# Mutating a nanobody against acyl-CoA thioester hydrolase

The target is acyl-CoA thioester hydrolase, possibly one domain of it: MIKHSHNVRVYYEDTDAGGIVYYANYLKFLERARTEWLRQMGTDQDILLERSVGFVVKRVEMDNHAPARFNELLCIQSEIVELKRASLVFKQIIISPNKQCLVSALIRVACVNLSNMKPQAIPDKILGEFSRVI

The starting binder is a nanobody, numbered sequentially along its chain: EVQLVESGGGLVQAGGSLRLSCAASGRTSIISLMGWFRQAPGKERTFVARIIVATGNTYYADSVKGRFTISRDNAKNTVYLQMNSLKPEDTAIYYCAAGRYRLLGFLEEYWGQGTQVTVSS

This is the structural model for those sequences.
């Protein structure tokens, strides 16, 4: 099992008046990490759009253990914990500079045909990349 | 935010043609998908046609394939639905839809108010 790491600096725009990250912004951080990981695997959005292939989040389960604060440099670790023909599940955690787990999440993603939004099989090349990191 | 305004609906006889327009305004740069849906009285809203902004690829429901054509004018952020060989069963409110698709993210959808198309026999 291979994990991916992505760093995010918390800016004022990410926080509420108390300097704490507004919880919906964690979803943006997690999405950025997943996108960068897929890019590292050699697949980008332009290629997928040309083939009408989409990966869409269907379910998020997120636990907020402790707040992230303005100016912290967060580490987002991602792993794939389930891989099926037309779907996968990411496990993602957000870690503070002090090595504290702030957020943990399970993100279910479906592969869909963007033309009709029906499930379709993950293309073989991409499925191979996902299989290598499990 | 994104606003969508439909136009071009009306009353037409069976076998006739109609062209719907949908103008997008606001943060239009985030739109990656555009399309048309329709809702007949007492029925659920159903897919009609879609265009992928970046590629121009188009997709159609089986019930309209060969009769309807979706197209887009990138300069005006406007999508069109050319409807030919209209049938009474095409009678519905036609809704323009736009989507922000982000890889491995949620699909965000934006909808217009709809425009009535009535096909008389």
């Amino acid at each position: 099992m291979i994990k991916h790491s992505h760093n995010v600096r918390v800016y004022y725009e990410d926080t509420d008046a108390g300097g704490i990250v507004y919880y919906a912004n964690y979803l943006k951080f997690l999405e950025r990490a997943r996108t960068e990981w897929l890019r590292q695997m050699g697949t980008d959005q332009d290629i997928l759009l040309e083939r009408s292939v989409g990966f869409v989040v269907k379910r998020v389960e997120m636990d907020n253990h402790a707040p992230a604060r303005f100016n912290e440099l967060l580490c987002i670790q991602s792993e794939i914990v389930e891989l099926k023909r037309a779907s996968l599940v990411f496990k993602q955690i957000i870690i503070s500079p002090n090595k504290q787990c702030l957020v943990s999440a399970l993100i279910r993603v479906a592969c869909v045909n963007l033309s009709n939004m029906k499930p379709q099989a993950i293309p073989d090349k991409i499925l191979g990349e996902f299989s290598r990191v499990i | 935010e994104v606003q969508l305004v439909e136009s071009g609906g009306g009353l037409v006889q069976a076998g006739g043609s109609l062209r719907l327009s949908c103008a997008a305004s606001g943060r239009t740069s985030i739109i990656s998908l555009m399309g048309w849906f329709r809702q007949a009285p007492g029925k659920e809203r159903t897919f009609v046609a879609r265009i992928i902004v970046a590629t121009g690829n188009t997709y159609y429901a089986d019930s309209v394939k060969g009769r309807f054509t979706i197209s887009r004018d990138n300069a005006k952020n406007t999508v069109y639905l050319q409807m030919n060989s209209l049938k009474p069963e095409d009678t519905a409110i036609y809704y323009c839809a736009a989507g922000r698709y982000r890889l491995l993210g949620f699909l965000e959808e934006y909808w217009g108010q709809g425009t009535q198309v009535t096909v008389s026999s």

Every structure and every effect on binding here is a computational prediction, not a measurement.

1. Do Arg102→Lys and Leu104→Trp, both in CDR3, affect binding? Prediction: they seem to, and it weakens. Lys102 loses arginine's salt bridge to the target's Glu31. Trp104 keeps leucine's contacts with the target's Arg34, Leu38, Phe55, Phe90 and Val109 and hydrogen-bonds to Thr35, but the binder's Gly105 loses its backbone bond to target Val57. Either mutation could be responsible, and the starting sequence remains the working design.

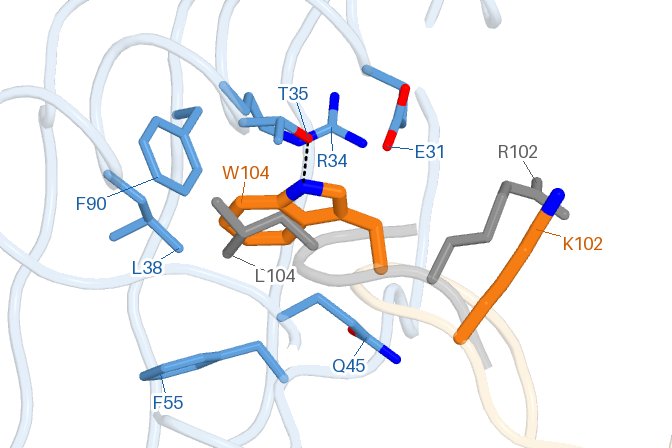
Arg102→Lys and Leu104→Trp near target Glu31, Arg34 and Phe55, with old side chains gray, new ones orange and target residues blue. In every panel, a dashed line is a polar contact in that particular model; the discussion ignores those that don't recur across predictions.

2. If we introduce Arg50→Ile and Tyr59→Phe in CDR2, does binding go down? Prediction: yes, it drops. Arg50 hydrogen-bonds to the backbone of the target's Leu114 and Ser115, and Tyr59 to its Ser52. Neither new side chain can make such bonds, which may explain the loss, though the model cannot place this design reliably.

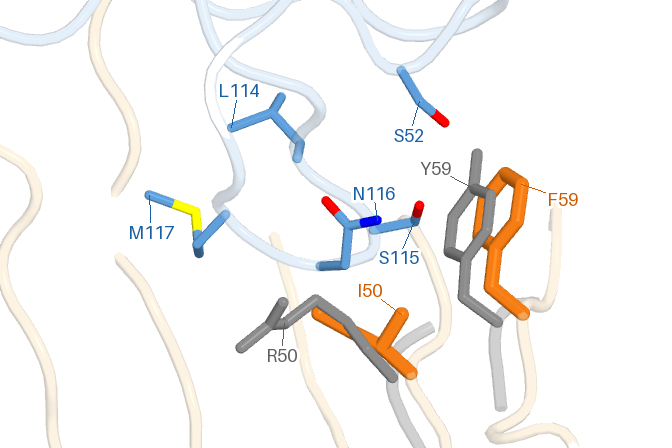
Arg50→Ile and Tyr59→Phe with target Ser52, Leu114 and Ser115.

3. Are Arg50→Tyr and Arg102→Gly likely to strengthen binding? Prediction: no, they probably weaken it greatly. The binder gives up both the arginine that bonds to the target's loop and the one that pairs with its Glu31. No dependable structure emerges, so their separate costs are unknown.

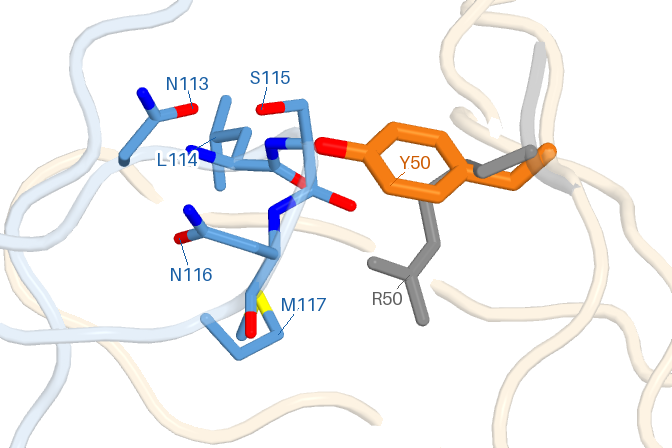
Arg50→Tyr, laid onto the earlier design's pose, beside target Leu114, Ser115 and Asn116.

4. Does Leu104→Met affect binding? Prediction: it seems to, and binding improves. Met104 keeps the backbone bonds to the target's Arg34 and Phe55 and still nestles against Phe90 and Val109, though no longer Leu38. The binder's Leu103 gains contact with target Asp44. An unbranched, flexible side chain may fit this largely hydrophobic pocket more comfortably. This becomes the working design.

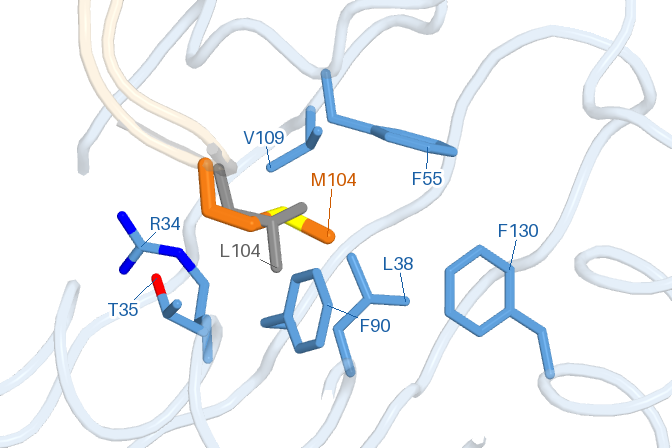
Leu104→Met among target Arg34, Phe55, Phe90 and Val109.

5. If we introduce Leu103→Phe and Met104→Leu in CDR3, does binding go down? Prediction: yes, it falls. Phe103 still lies against the target's Leu38, Gln45, Leu48 and Phe55, but loses the Asp44 contact and the backbone bonds to Thr35 and Gln45. Leu104 lacks methionine's hold on target Phe90 and Val109. Undoing the previous gain could alone explain the result, so phenylalanine's effect is uncertain.

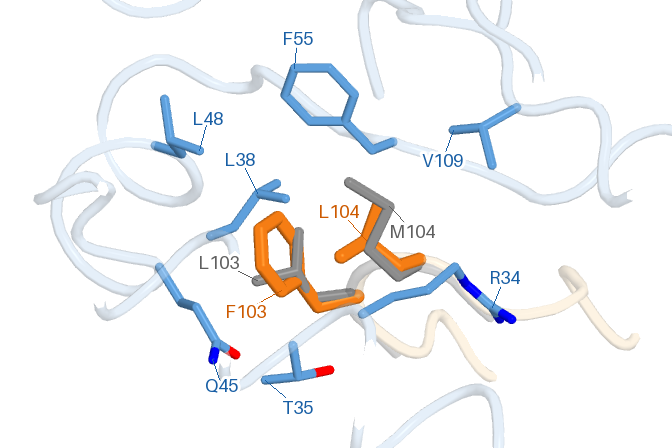
Leu103→Phe and Met104→Leu with target Leu38, Gln45, Leu48 and Phe55.

6. Are Met104→Leu and Phe106→Glu likely to strengthen binding? Prediction: no, they probably weaken it severely. The binder's position in this complex is uncertain. Phe106, in CDR3, had covered the target's Val57 and Val60, nonpolar side chains that offer a carboxylate no partner. That mismatch plausibly adds to the cost of giving up Met104.

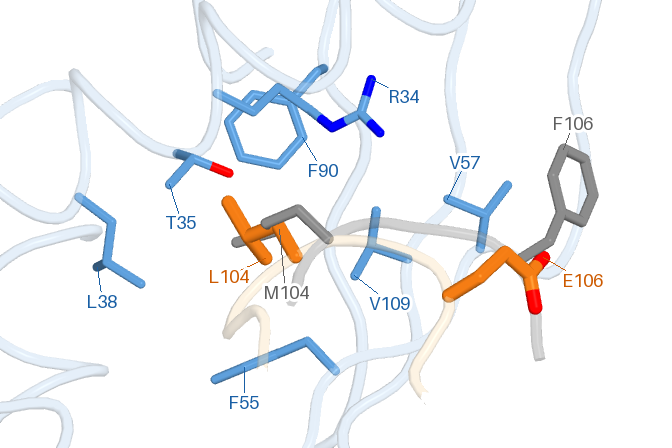
Met104→Leu and Phe106→Glu with target Phe55, Val57 and Phe90.

7. Do Tyr101→Glu and Phe106→Leu, both in CDR3, affect binding? Prediction: they seem to, and it weakens sharply. Tyr101 had rested on the target's Leu49, Gly54, Val56 and Leu114 while hydrogen-bonding to the Phe55 backbone. Glutamate is a poor chemical match for that greasy surface, and leucine offers less area than Phe106. With no trustworthy structure, the loss cannot be divided between them.

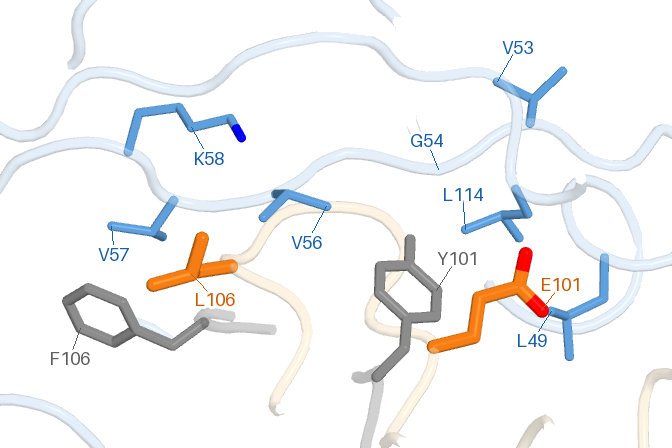
Tyr101→Glu and Phe106→Leu, laid onto the earlier design's pose, near target Leu49, Val56, Val57 and Leu114.

8. If we introduce Leu33→Phe in CDR1, does binding go down? Prediction: yes, it drops steeply. Leu33 only grazes the target's Met117, and Phe33 makes no consistent target contact. The binder's Tyr59 stops leaning on target Ser52, while Arg102 gains contact with Glu31. These small shifts do not explain so large a loss.

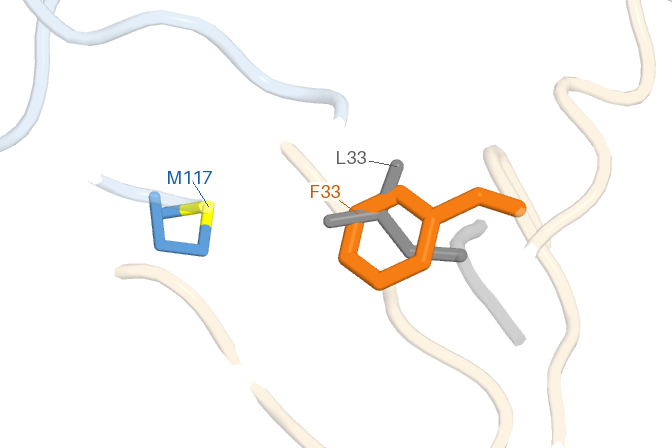
Leu33→Phe near target Met117.

9. Is Gly99→Tyr, in CDR3, likely to strengthen binding? Prediction: no, it is probably neutral. Glycine makes no lasting target contact, whereas the new ring lies against the target's Met117. Aromatic rings generally pair well with methionine, but this contact brings no clear gain, and the working design keeps Gly99.

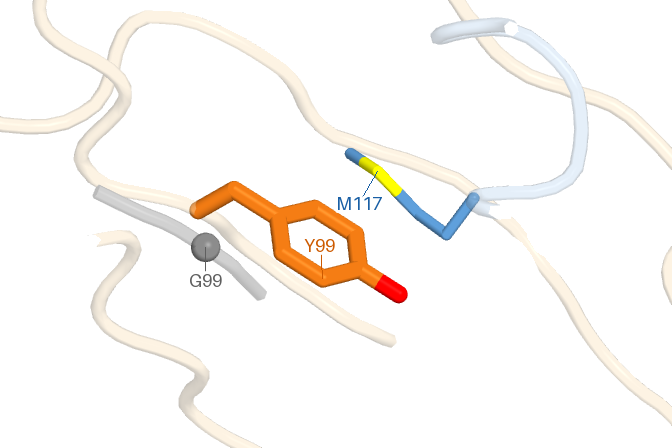
Gly99→Tyr beside target Met117.

10. Does Tyr59→Lys affect binding? Prediction: it doesn't appear to. Lys59 exchanges tyrosine's contacts with the target's Ser52 and Ser115 for a hydrogen bond to its Arg51 backbone. The binder's Arg50 switches from the Leu114 and Ser115 backbone to bonds with Ser52 and Ser115, and framework Phe37 meets target Asn116. Gains and losses may cancel, and the working design keeps Tyr59.

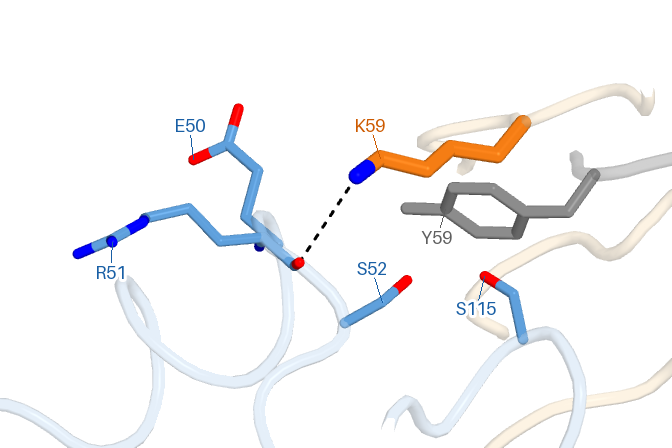
Tyr59→Lys with target Arg51, Ser52 and Ser115.

11. If we introduce Ile52→Thr in CDR2, does binding go down? Prediction: yes, it declines. Ile52 brushes the target's Leu49, Ser52 and Leu114, while the smaller, more polar threonine brushes only Leu49. The binder's Arg50 also leaves Leu114 and Ser115 for Ser52. Isoleucine may supply useful nonpolar bulk despite its light contacts.

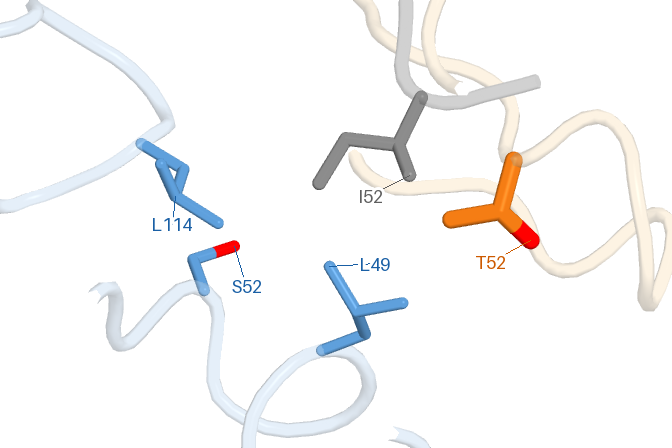
Ile52→Thr near target Leu49, Ser52 and Leu114.

12. Is Phe106→Pro likely to strengthen binding? Prediction: no, it probably weakens it greatly. Where phenylalanine covers the target's Val57 and Val60, proline merely skims Glu31, Val56 and Val57. This single mutation suggests that the position needs a large nonpolar side chain, although proline's rigid backbone could also be at fault.

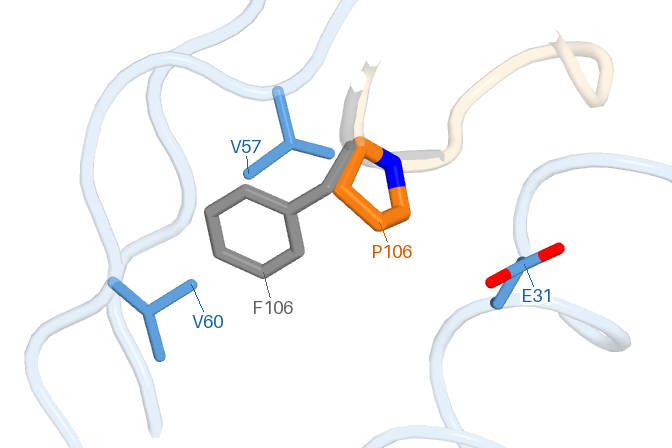
Phe106→Pro with target Glu31, Val57 and Val60.

13. Does Leu107→Gln, in CDR3, affect binding? Prediction: it seems to, and binding weakens greatly. Gln107 keeps leucine's contact with the target's Met117 and adds Val56, but the binder's Leu103 loses its Asp44 contact and its backbone bond to Gln45. A polar amide is probably costly against these nonpolar neighbors, even when it touches more of them.

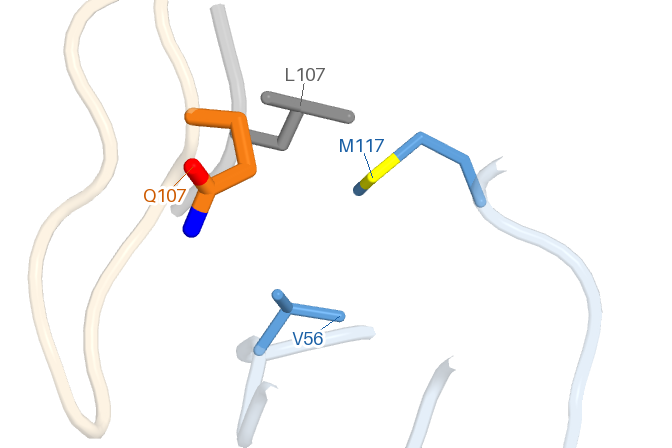
Leu107→Gln with target Val56 and Met117.

14. If we introduce Tyr59→Lys and Gly99→Tyr together, does binding go down? Prediction: no, it rises substantially. Tyr99 settles against the target's Met117, which the binder's Leu107 releases. Lys59 only grazes target Ser52 and Ser115, while Arg50 trades its backbone bonds for one to Ser52. The binder's Phe37 and Ile52 gain contacts with target Asn116 and Leu49, respectively. Each mutation was neutral alone, so the gain belongs to the pair, though the contacts do not fully explain it. Both join Met104 in the working design.

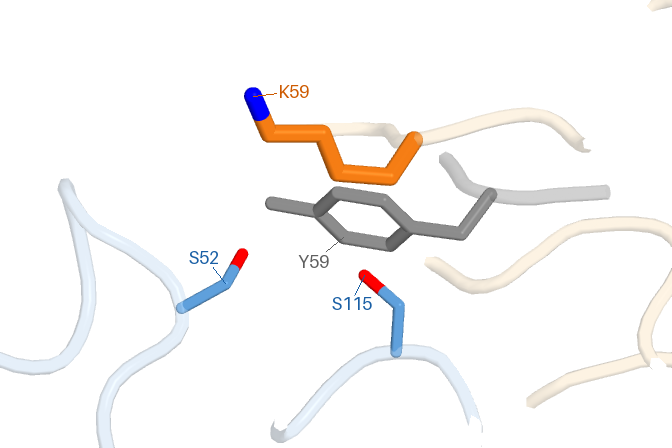
Tyr59→Lys near target Ser52 and Ser115.

15. Are Leu33→Phe and Arg102→His likely to strengthen binding? Prediction: no, they probably weaken it markedly. Phe33 now presses against the target's Leu114 and Met117, where leucine just reached Leu114. His102, shorter and mostly uncharged, loses the salt bridge to target Glu31, and the binder's Phe37 leaves Asn116. Phe33 was already unfavorable alone, so both mutations may contribute.

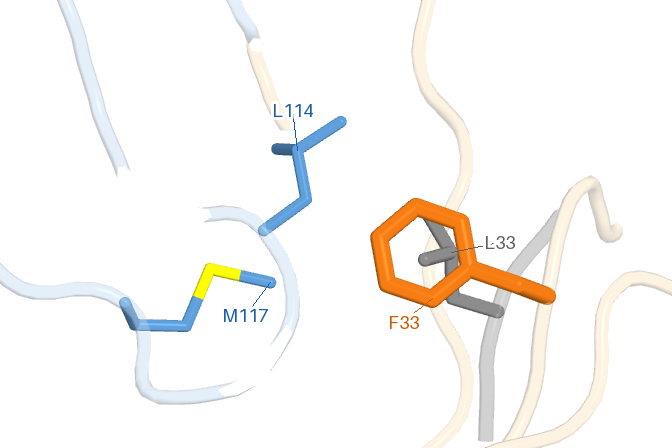
Leu33→Phe with target Leu114 and Met117.

16. Do Tyr99→Arg and Phe106→Leu affect binding? Prediction: they seem to, and it weakens. Arg99 still touches the target's Met117, but replaces an aromatic ring with a charged chain. Leu106 holds target Val57 yet falls short of Val60, and the binder's Phe37 again leaves Asn116. Reduced nonpolar coverage is a plausible cause, though neither mutation is isolated.

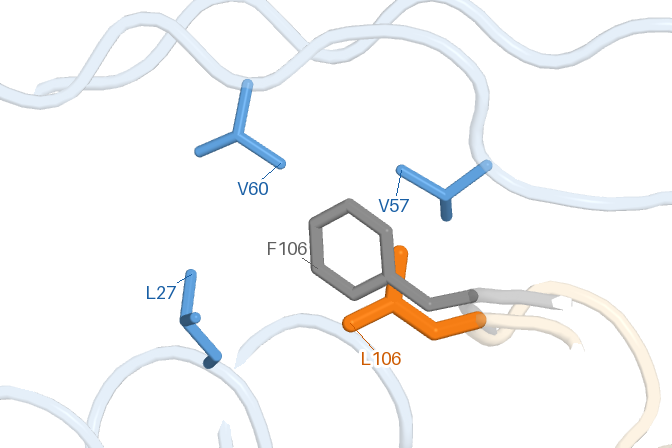
Phe106→Leu near target Leu27, Val57 and Val60.

17. If we introduce Arg102→His and Gly105→Met in CDR3, does binding go down? Prediction: yes, it drops. His102 again forfeits the salt bridge to the target's Glu31. Met105 keeps glycine's backbone bond to target Val57 and touches Glu31, but cannot balance its charge. The binder's Leu103 also loses its bond to target Thr35. Either mutation could account for the decline.

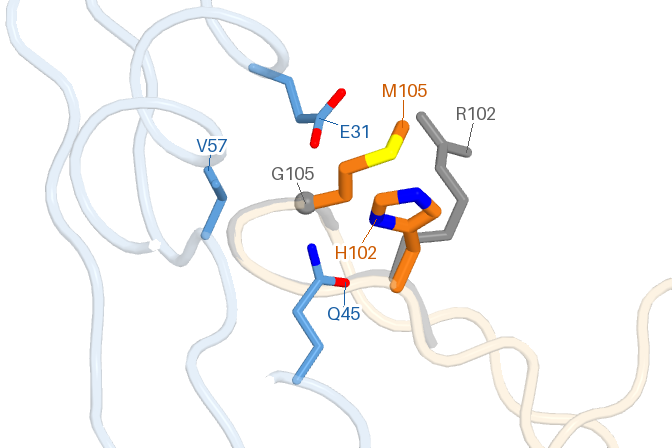
Arg102→His and Gly105→Met with target Glu31, Gln45 and Val57.

The best design overall is design 14, which carries Tyr59→Lys, Gly99→Tyr and Leu104→Met and is predicted to bind far better than the start, with a confidently modelled interface: EVQLVESGGGLVQAGGSLRLSCAASGRTSIISLMGWFRQAPGKERTFVARIIVATGNTKYADSVKGRFTISRDNAKNTVYLQMNSLKPEDTAIYYCAAYRYRLMGFLEEYWGQGTQVTVSS

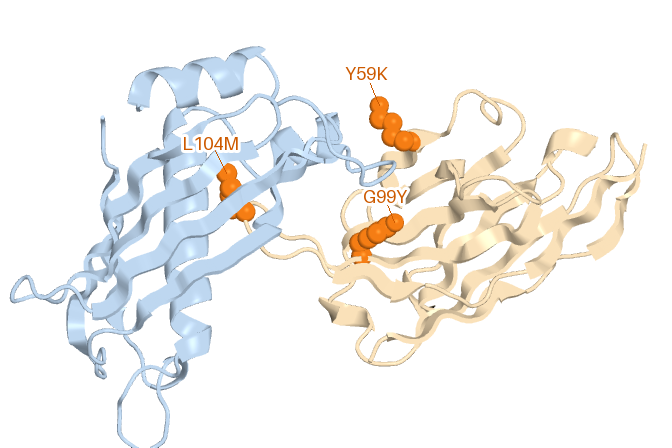
The final complex, with the target pale blue, the binder pale orange and the side chains that differ from the start as orange spheres.

The predictions favor a largely hydrophobic CDR3 that hydrogen-bonds to the target's strand backbone at Phe55 and Val57. On the binder, they favor flexible Met104 against target Phe55, Phe90 and Val109, a large ring at 106 over Val57 and Val60, and nonpolar Leu107 beside Val56. The binder's Tyr101 and Leu103 cover the patches around target Leu49 and Leu38, Gly105 bonds to Val57, and Arg102 supplies the charge for Glu31. These four look worth keeping, though none was mutated alone.

Along the target's loops, the predictions favor a hydrogen-bonding Arg50 near Ser52 and Ser115, nonpolar Ile52 against Leu49, and Tyr99 on Met117 in combination with Lys59. They disfavor phenylalanine at binder position 33, proline at 106, loss of the salt bridge, and polar or charged side chains on the target's nonpolar patches, even where these add a contact.